Client: Which surface does this antibody Fv cover on its target, a Tox-PL-2 domain-containing protein from Cyanophyceae?

Target: MKYLTLKQKQYLAEIANSYANLQCVQCAVAIKNYLQLVGIQGKLITINTQADLDYRNCFLYDDSIGGDAISETGYHEGVMVIIDGIEIVFDNHHPQGVAKVEWLANFQFFGKIHLGQELIVIEENF

Starting design: VH: QVQLQESGPGLVKPSQTLSLTCSFSGFSLSTSGIGVGWIRQPSGKGLEWLAHIWSNDKKNYNPSLKSRLTISKDTSKNQVSLKITSVTAADTAVYFCARIRSFYSNFDSWGQGTLVTVSS VL: DIQMTQSTSSLSASVGDRVTITCRASQSIYFHLNWYQQKPGKAVKLLIYEYDILQSGVPSRFSGSGSGTDYTLTISSLQQEDFATYFCQQHYRGRLTFGQGTKLEIK

The predicted pose of the binder on its target:
Amino acid sequence: MKYLTLKQKQYLAEIANSYANLQCVQCAVAIKNYLQLVGIQGKLITINTQADLDYRNCFLYDDSIGGDAISETGYHEGVMVIIDGIEIVFDNHHPQGVAKVEWLANFQFFGKIHLGQELIVIEENF
Amino acid sequence: QVQLQESGPGLVKPSQTLSLTCSFSGFSLSTSGIGVGWIRQPSGKGLEWLAHIWSNDKKNYNPSLKSRLTISKDTSKNQVSLKITSVTAADTAVYFCARIRSFYSNFDSWGQGTLVTVSS
Amino acid sequence: DIQMTQSTSSLSASVGDRVTITCRASQSIYFHLNWYQQKPGKAVKLLIYEYDILQSGVPSRFSGSGSGTDYTLTISSLQQEDFATYFCQQHYRGRLTFGQGTKLEIK
């Protein structure tokens, strides 16, 4: 099994920390490019709240962060890597990574809270 | 039943530090998505948000006052504290604490308020 | 910061009237708006959150509407207990500001 070294995890965190709120796509691309350069496989994960169903779904929140919307379009991206047999996701708000199950469970939007709607998750191998 | 109560000094001299404590019951800051905030109201005036603190210890401050504000919590005591440094007459107000909910930043339960007067 | 303006500071009405209270934001806040009621000697009460969602325990005569920069609180048939000061509060991008309030008085 191929996994990140300690130095590679530190560099991943530096990449993620350089991106502000609302810069999730740029962050995900930068992390993916680095992992491809060092030969580590992963998945690009795209989140979609289906804002076409209700405009208020454009505002996506992460329960672990609080306060501000992390997306104003209903789209978010993160990069998943398997670390010690666990699916770990990195995005601009989780430079140290978070378990994929927890990452998905922390997302909140109007349609989920009030209308029984579910998040659309799309995964692309790389 | 959710209850919050403010306690403070009543009277503070200019340039001193104002310290406020919010004691609450009926909820815990160990619960995700919950916080406690501070709002003040000068006599005959509107409401002004000061700061709030979330259960995960994340803090949000009113940017116009941030350099003078410190908010903290003691989860085991069900208390949230606010300090305001270098007070002036402009800080004379009724001070409220209130529970704030994640996502909508709505203050869904308020204390009765405590009057603080800044006077020489 | 986003300024919230309640252009009417005081409003007179009679029991049974339909009353509207308006709140204007200095920029679009995308429905990030809460409404509160304040009576002397009483704790402030949340009425409506996220522009049109009624808080549990609040009478159905209260409703919210609006979009963009302009939001409205409506009381469909005013009751004696509704004479109070009403505040809007925005929370767009995590910085909270209140309107200055509208006092609703007996005509």

Consultant: It covers a loop carrying aromatic and acidic residues, along with neighboring helices. The structures and binding outcomes are all computed estimates, and none has been measured. Numbering is sequential along each chain; binder residues are marked VH or VL, and the rest are the target's.

Client: The first mutant takes VL histidine 32 to tryptophan. The histidine rests against Phe59 and hydrogen-bonds to Tyr61. Gain, loss, or wash?

Consultant: A large predicted loss, with no reliable bound arrangement. Tryptophan is probably too bulky to reproduce histidine's fit and hydrogen bond.

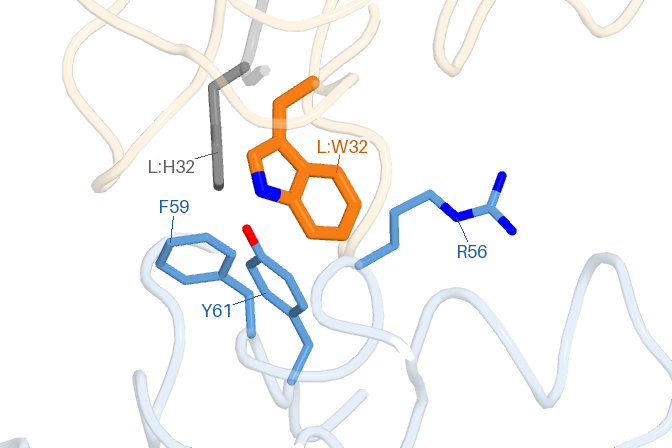
VL histidine 32 to tryptophan is shown near Arg56, Phe59 and Tyr61, with the old side chain gray, the new orange and target residues blue. Throughout, dashed lines are the polar contacts of just the one model drawn; the discussion ignores those that don't recur across predictions.

Client: VL arginine 93 to asparagine replaces a residue salt-bridged to Glu72. True or false: this mutant and the working design bind about equally?

Consultant: False; it is predicted to bind far worse, and its placement is uncertain. Short, neutral asparagine cannot form that salt bridge, which likely explains the drop.

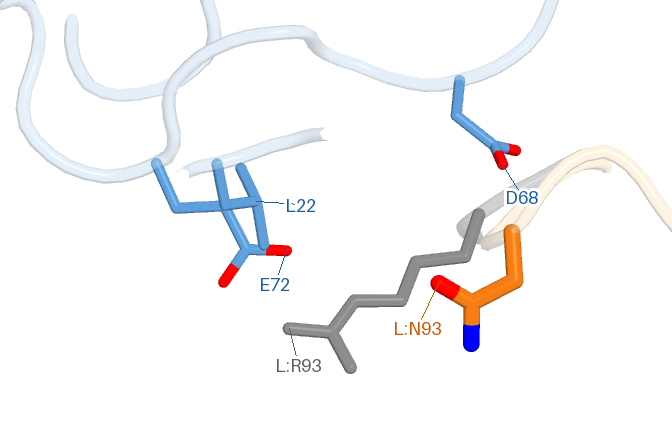
VL arginine 93 to asparagine is shown with Leu22, Asp68 and Glu72.

Client: VL Tyr92 lies against Glu72 and hydrogen-bonds to it. With VL tyrosine 92 to isoleucine, is the binder less sticky?

Consultant: Yes, much less in the prediction, and no dependable pose emerges. Isoleucine lacks both the ring and the hydroxyl, so it presumably makes a poor partner for the carboxylate.

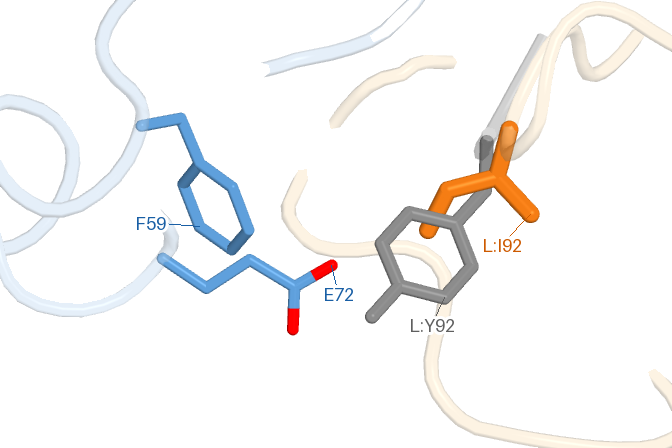
VL tyrosine 92 to isoleucine is overlaid on the earlier design's pose, beside Phe59 and Glu72.

Client: Would VH serine 105 to arginine hurt binding? The serine has no consistent target contact.

Consultant: No, it is predicted to help, and it enters the working design. Arginine lies along Gly67 and forms a salt bridge with Asp68, apparently bringing positive charge to an acid that serine cannot reach.

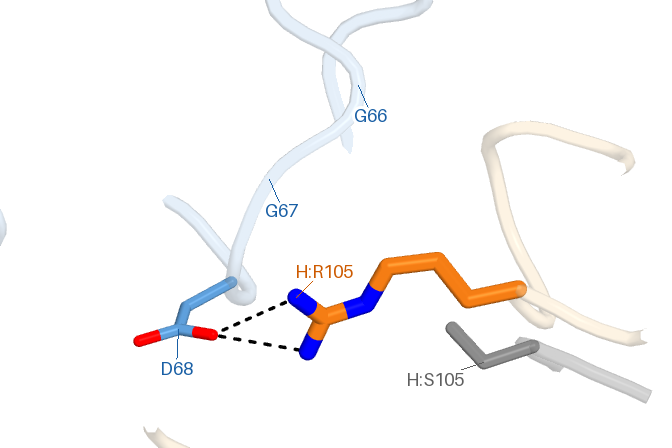
VH serine 105 to arginine is shown with Gly66, Gly67 and Asp68.

Client: Take VL phenylalanine 31 to lysine, where the ring leans on Tyr55 and Arg56. Gain, loss, or wash?

Consultant: A heavy computed loss, leaving the new contacts uncertain. Lysine gives up aromatic packing and may also be repelled by Arg56.

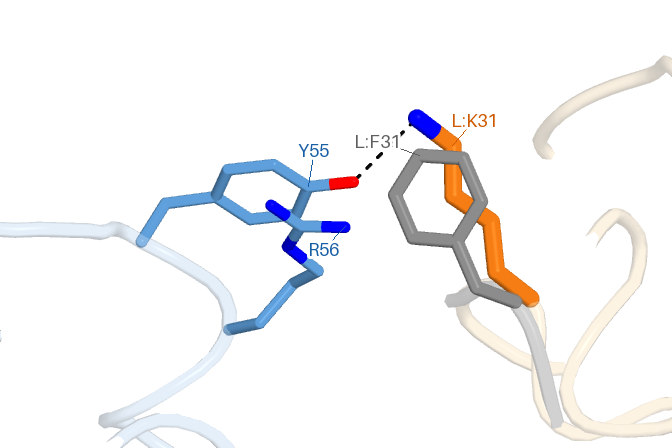
VL phenylalanine 31 to lysine appears beside Tyr55 and Arg56.

Client: VH asparagine 60 to tyrosine changes a residue with no stable hold on the target. Binding stays about equal: true or false?

Consultant: False; predicted binding improves, and the replacement is kept. Tyrosine covers Gly66 and Gly67 and hydrogen-bonds to the Ile65 backbone, while VH Trp54 gains a hydrogen bond to the Gly66 backbone. Glycines leave the main chain exposed, which probably suits a flat ring with a polar tip.

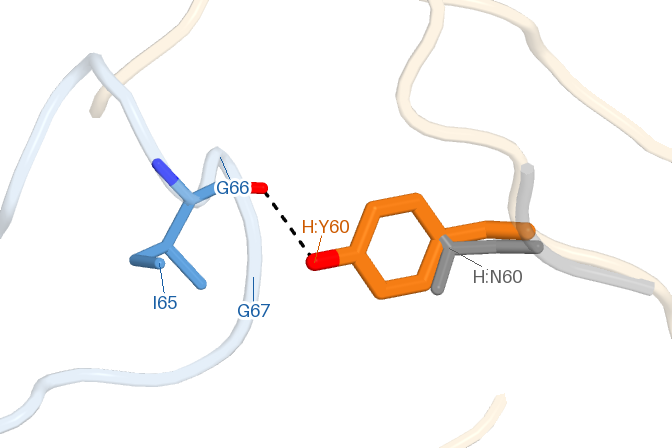
VH asparagine 60 to tyrosine is shown with Ile65, Gly66 and Gly67.

Client: VH Arg105 now meets Gly67 and pairs with Asp68. Does VH arginine 105 to glycine make the binder less sticky?

Consultant: Yes, far less as modelled, so arginine stays. Glycine makes no lasting contact, and VH Trp54 and VH Tyr60 lose their hydrogen bonds to the target backbone. New contacts from VH Ser32 and VH Gly33 to Asp63, and VH Trp54 to Gly67, do not compensate. Beyond the missing salt bridge, glycine's flexibility may unsettle the surrounding fit.

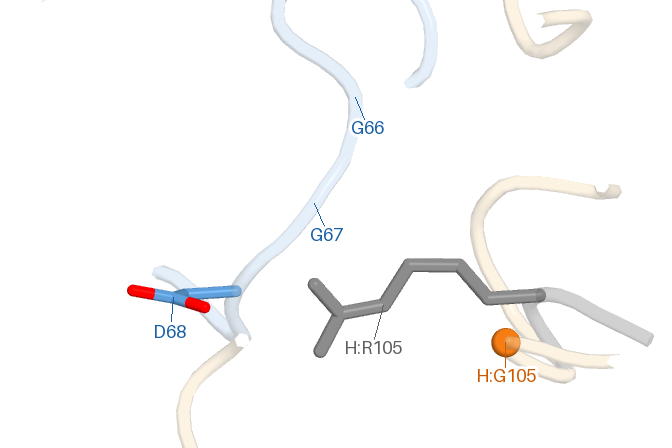
VH arginine 105 to glycine appears with Gly66, Gly67 and Asp68.

Client: Would VH serine 102 to lysine hurt, given that the serine hydrogen-bonds to Asp63?

Consultant: No real effect is predicted, and serine remains. Lysine touches Asp63 and Gly66 but hydrogen-bonds to the Asp63 backbone without forming a salt bridge, plausibly an even trade.

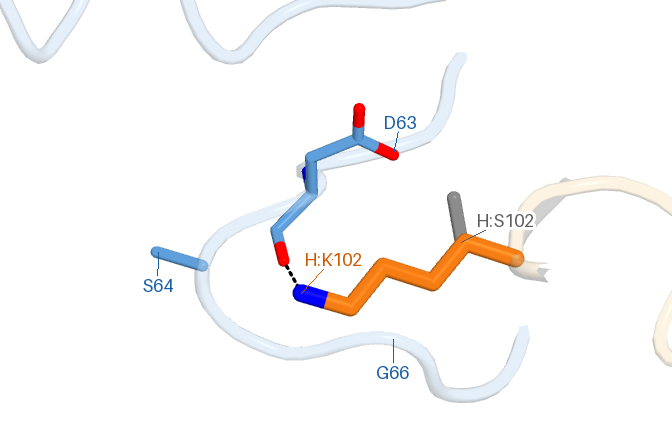
VH serine 102 to lysine is shown with Asp63, Ser64 and Gly66.

Client: Consider VH phenylalanine 103 to proline. The phenylalanine sits against Tyr61, Gln108, Phe109, Phe110 and Ile113. Gain, loss, or wash?

Consultant: A predicted gain, which is carried forward. Proline keeps the contacts with Tyr61, Gln108 and Ile113, and neighboring VH Tyr104 now reaches Ile113. Its rigid ring may hold CDR-H3 in a favorable shape, outweighing the packing it gives up.

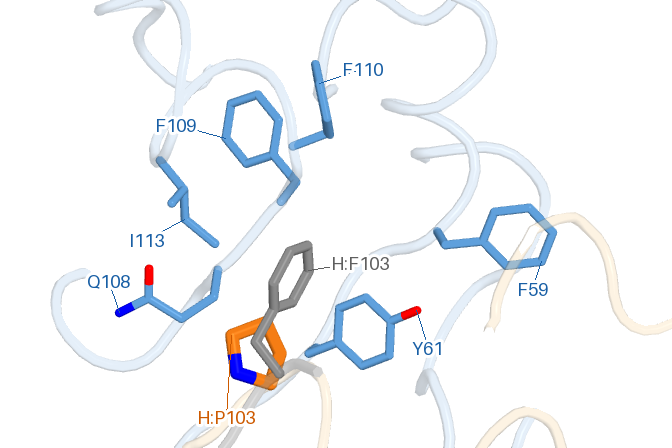
VH phenylalanine 103 to proline is shown among Phe59, Tyr61, Gln108, Phe109, Phe110 and Ile113.

Client: VL Tyr51 makes no regular target contact. True or false: VL tyrosine 51 to isoleucine leaves binding about equal?

Consultant: True, by the prediction, so tyrosine stays. Isoleucine does not engage the target either, which may be why. VL Phe31 picks up Phe59 and the VL Glu50 backbone hydrogen-bonds to Arg56, without evident benefit.

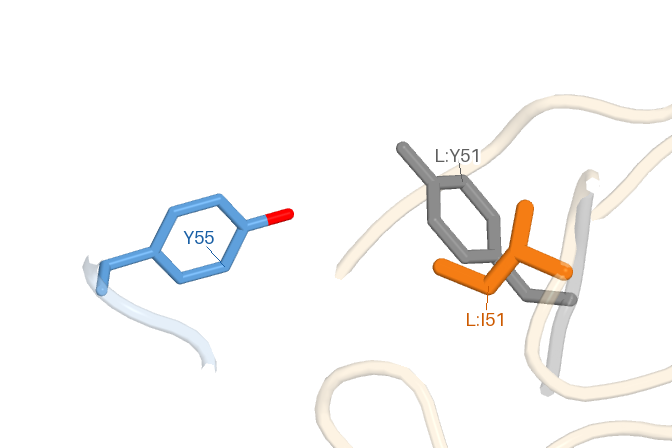
VL tyrosine 51 to isoleucine appears with Tyr55.

Client: VH Ser32 only grazes Asp63 and Asn106. Is the binder less sticky with VH serine 32 to threonine?

Consultant: No, it is expected to be about as sticky, and the replacement is not kept. Threonine settles against Asp63, but an extra methyl probably offers little to a charged residue.

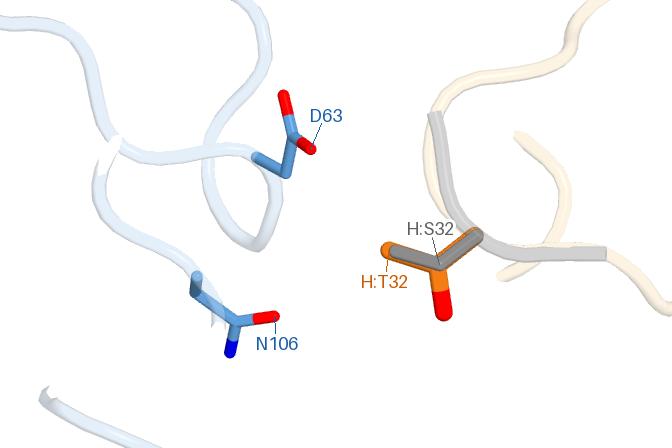
VH serine 32 to threonine is shown with Asp63 and Asn106.

Client: Would VL tyrosine 51 to proline hurt? That tyrosine still has no firm partner on the target.

Consultant: No, predicted binding is much the same, and tyrosine again remains. Proline merely brushes Arg56. Together with the isoleucine mutant, this suggests a tolerant position at the rim.

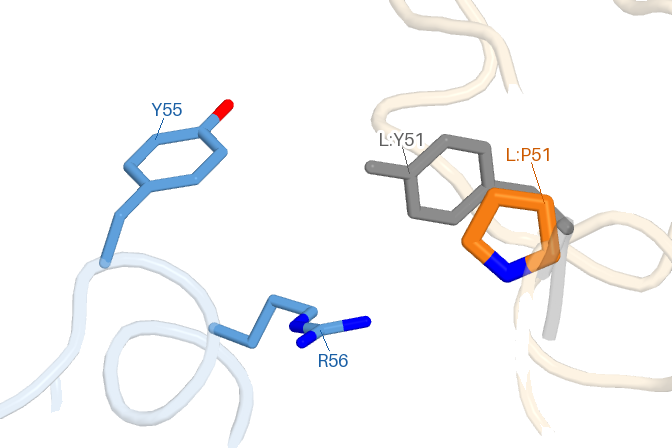
VL tyrosine 51 to proline appears with Tyr55 and Arg56.

Client: How about VL phenylalanine 31 to tyrosine, with the ring currently against Tyr55: gain, loss, or wash?

Consultant: A computed wash, so phenylalanine stays. Tyrosine contacts Tyr55 and Arg56. Set beside the lysine mutant, this suggests that the site favors an aromatic ring and is indifferent to the hydroxyl.

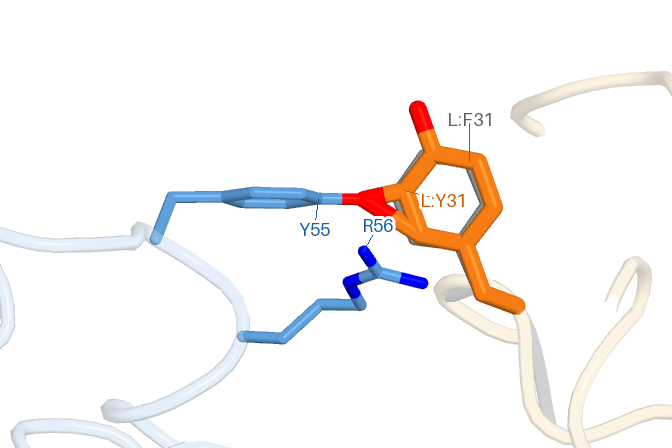
VL phenylalanine 31 to tyrosine is shown beside Tyr55 and Arg56.

Client: VL isoleucine 53 to leucine alters a side chain resting on His114. The mutant binds about as well as the working design: true or false?

Consultant: True, as predicted, and isoleucine is retained. Leucine meets His114 too, so similar hydrophobic bulk seems to serve despite the different branching.

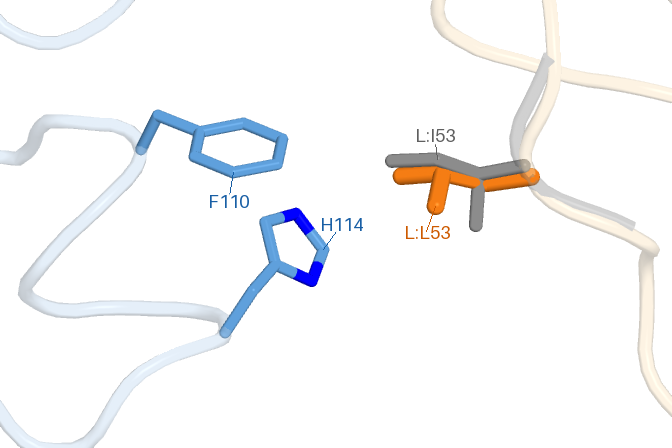
VL isoleucine 53 to leucine appears with Phe110 and His114.

Client: With VH serine 102 to phenylalanine, replacing the hydroxyl that bonds to Asp63, does the binder become less sticky?

Consultant: No, it is modelled as about equally sticky, and serine stays. The ring spreads over Tyr61, Asp62, Asp63, Gly66 and Gly67, and VH Tyr60 gains a hydrogen bond to the Gly67 backbone. However, the serine's bond disappears, VH Pro103 leaves Gln108, and VL Arg93 no longer rests on Asp68. These changes may cancel.

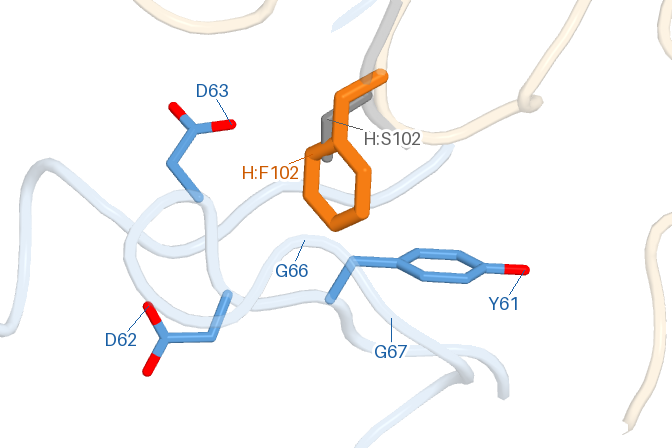
VH serine 102 to phenylalanine is shown with Tyr61, Asp62, Asp63, Gly66 and Gly67.

Client: Would VH lysine 58 to asparagine hurt? The lysine just skims Ser64 and Ile65.

Consultant: No real effect is expected, so lysine remains. Asparagine hydrogen-bonds to the backbone of both residues, but those bonds may only replace ones made with water.

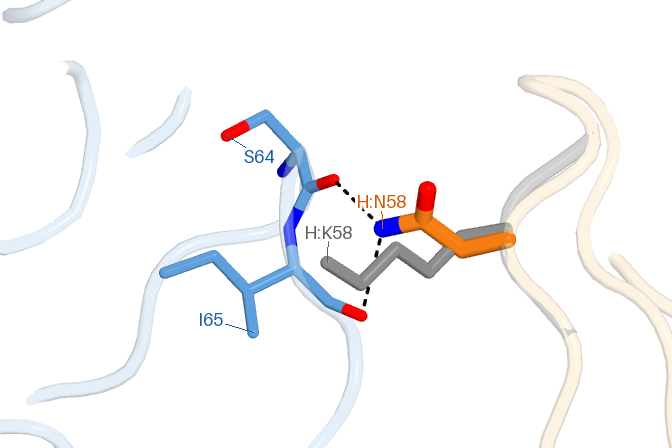
VH lysine 58 to asparagine appears with Ser64 and Ile65.

Client: Which design comes out best overall?

Consultant: The one combining VH serine 105 to arginine, VH asparagine 60 to tyrosine and VH phenylalanine 103 to proline. It is predicted to bind far better than the start, with a confidently modelled interface.

Final design: VH: QVQLQESGPGLVKPSQTLSLTCSFSGFSLSTSGIGVGWIRQPSGKGLEWLAHIWSNDKKYYNPSLKSRLTISKDTSKNQVSLKITSVTAADTAVYFCARIRSPYRNFDSWGQGTLVTVSS VL: DIQMTQSTSSLSASVGDRVTITCRASQSIYFHLNWYQQKPGKAVKLLIYEYDILQSGVPSRFSGSGSGTDYTLTISSLQQEDFATYFCQQHYRGRLTFGQGTKLEIK

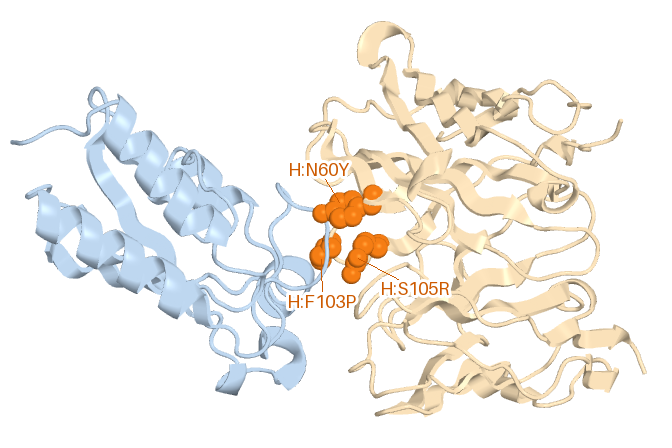
The whole final complex shows the target in pale blue and the binder in pale orange, with side chains that differ from the start as orange spheres.

Client: What does this target want from a binder?

Consultant: The predictions favor long, positive side chains facing the loop's acids: VH Arg105 at Asp68, and VL Arg93 at Glu72, supported by VL Tyr92. Along the exposed backbone from Ile65 to Gly67, they favor aromatics that can hydrogen-bond, as VH Tyr60 and VH Trp54 do. They also favor histidine at VL 32 against Phe59 and Tyr61, phenylalanine or tyrosine at VL 31 against Tyr55, and compact proline at VH 103, beside VH Tyr104 on Ile113 and His114.

The replacements to avoid, by these predictions, are tryptophan at VL 32, lysine at VL 31, and those that strip away either arginine or the VL 92 tyrosine. VH 32, 58 and 102 and VL 51 and 53 tolerate the alternatives tried, but extra contacts there bring no clear improvement in predicted binding.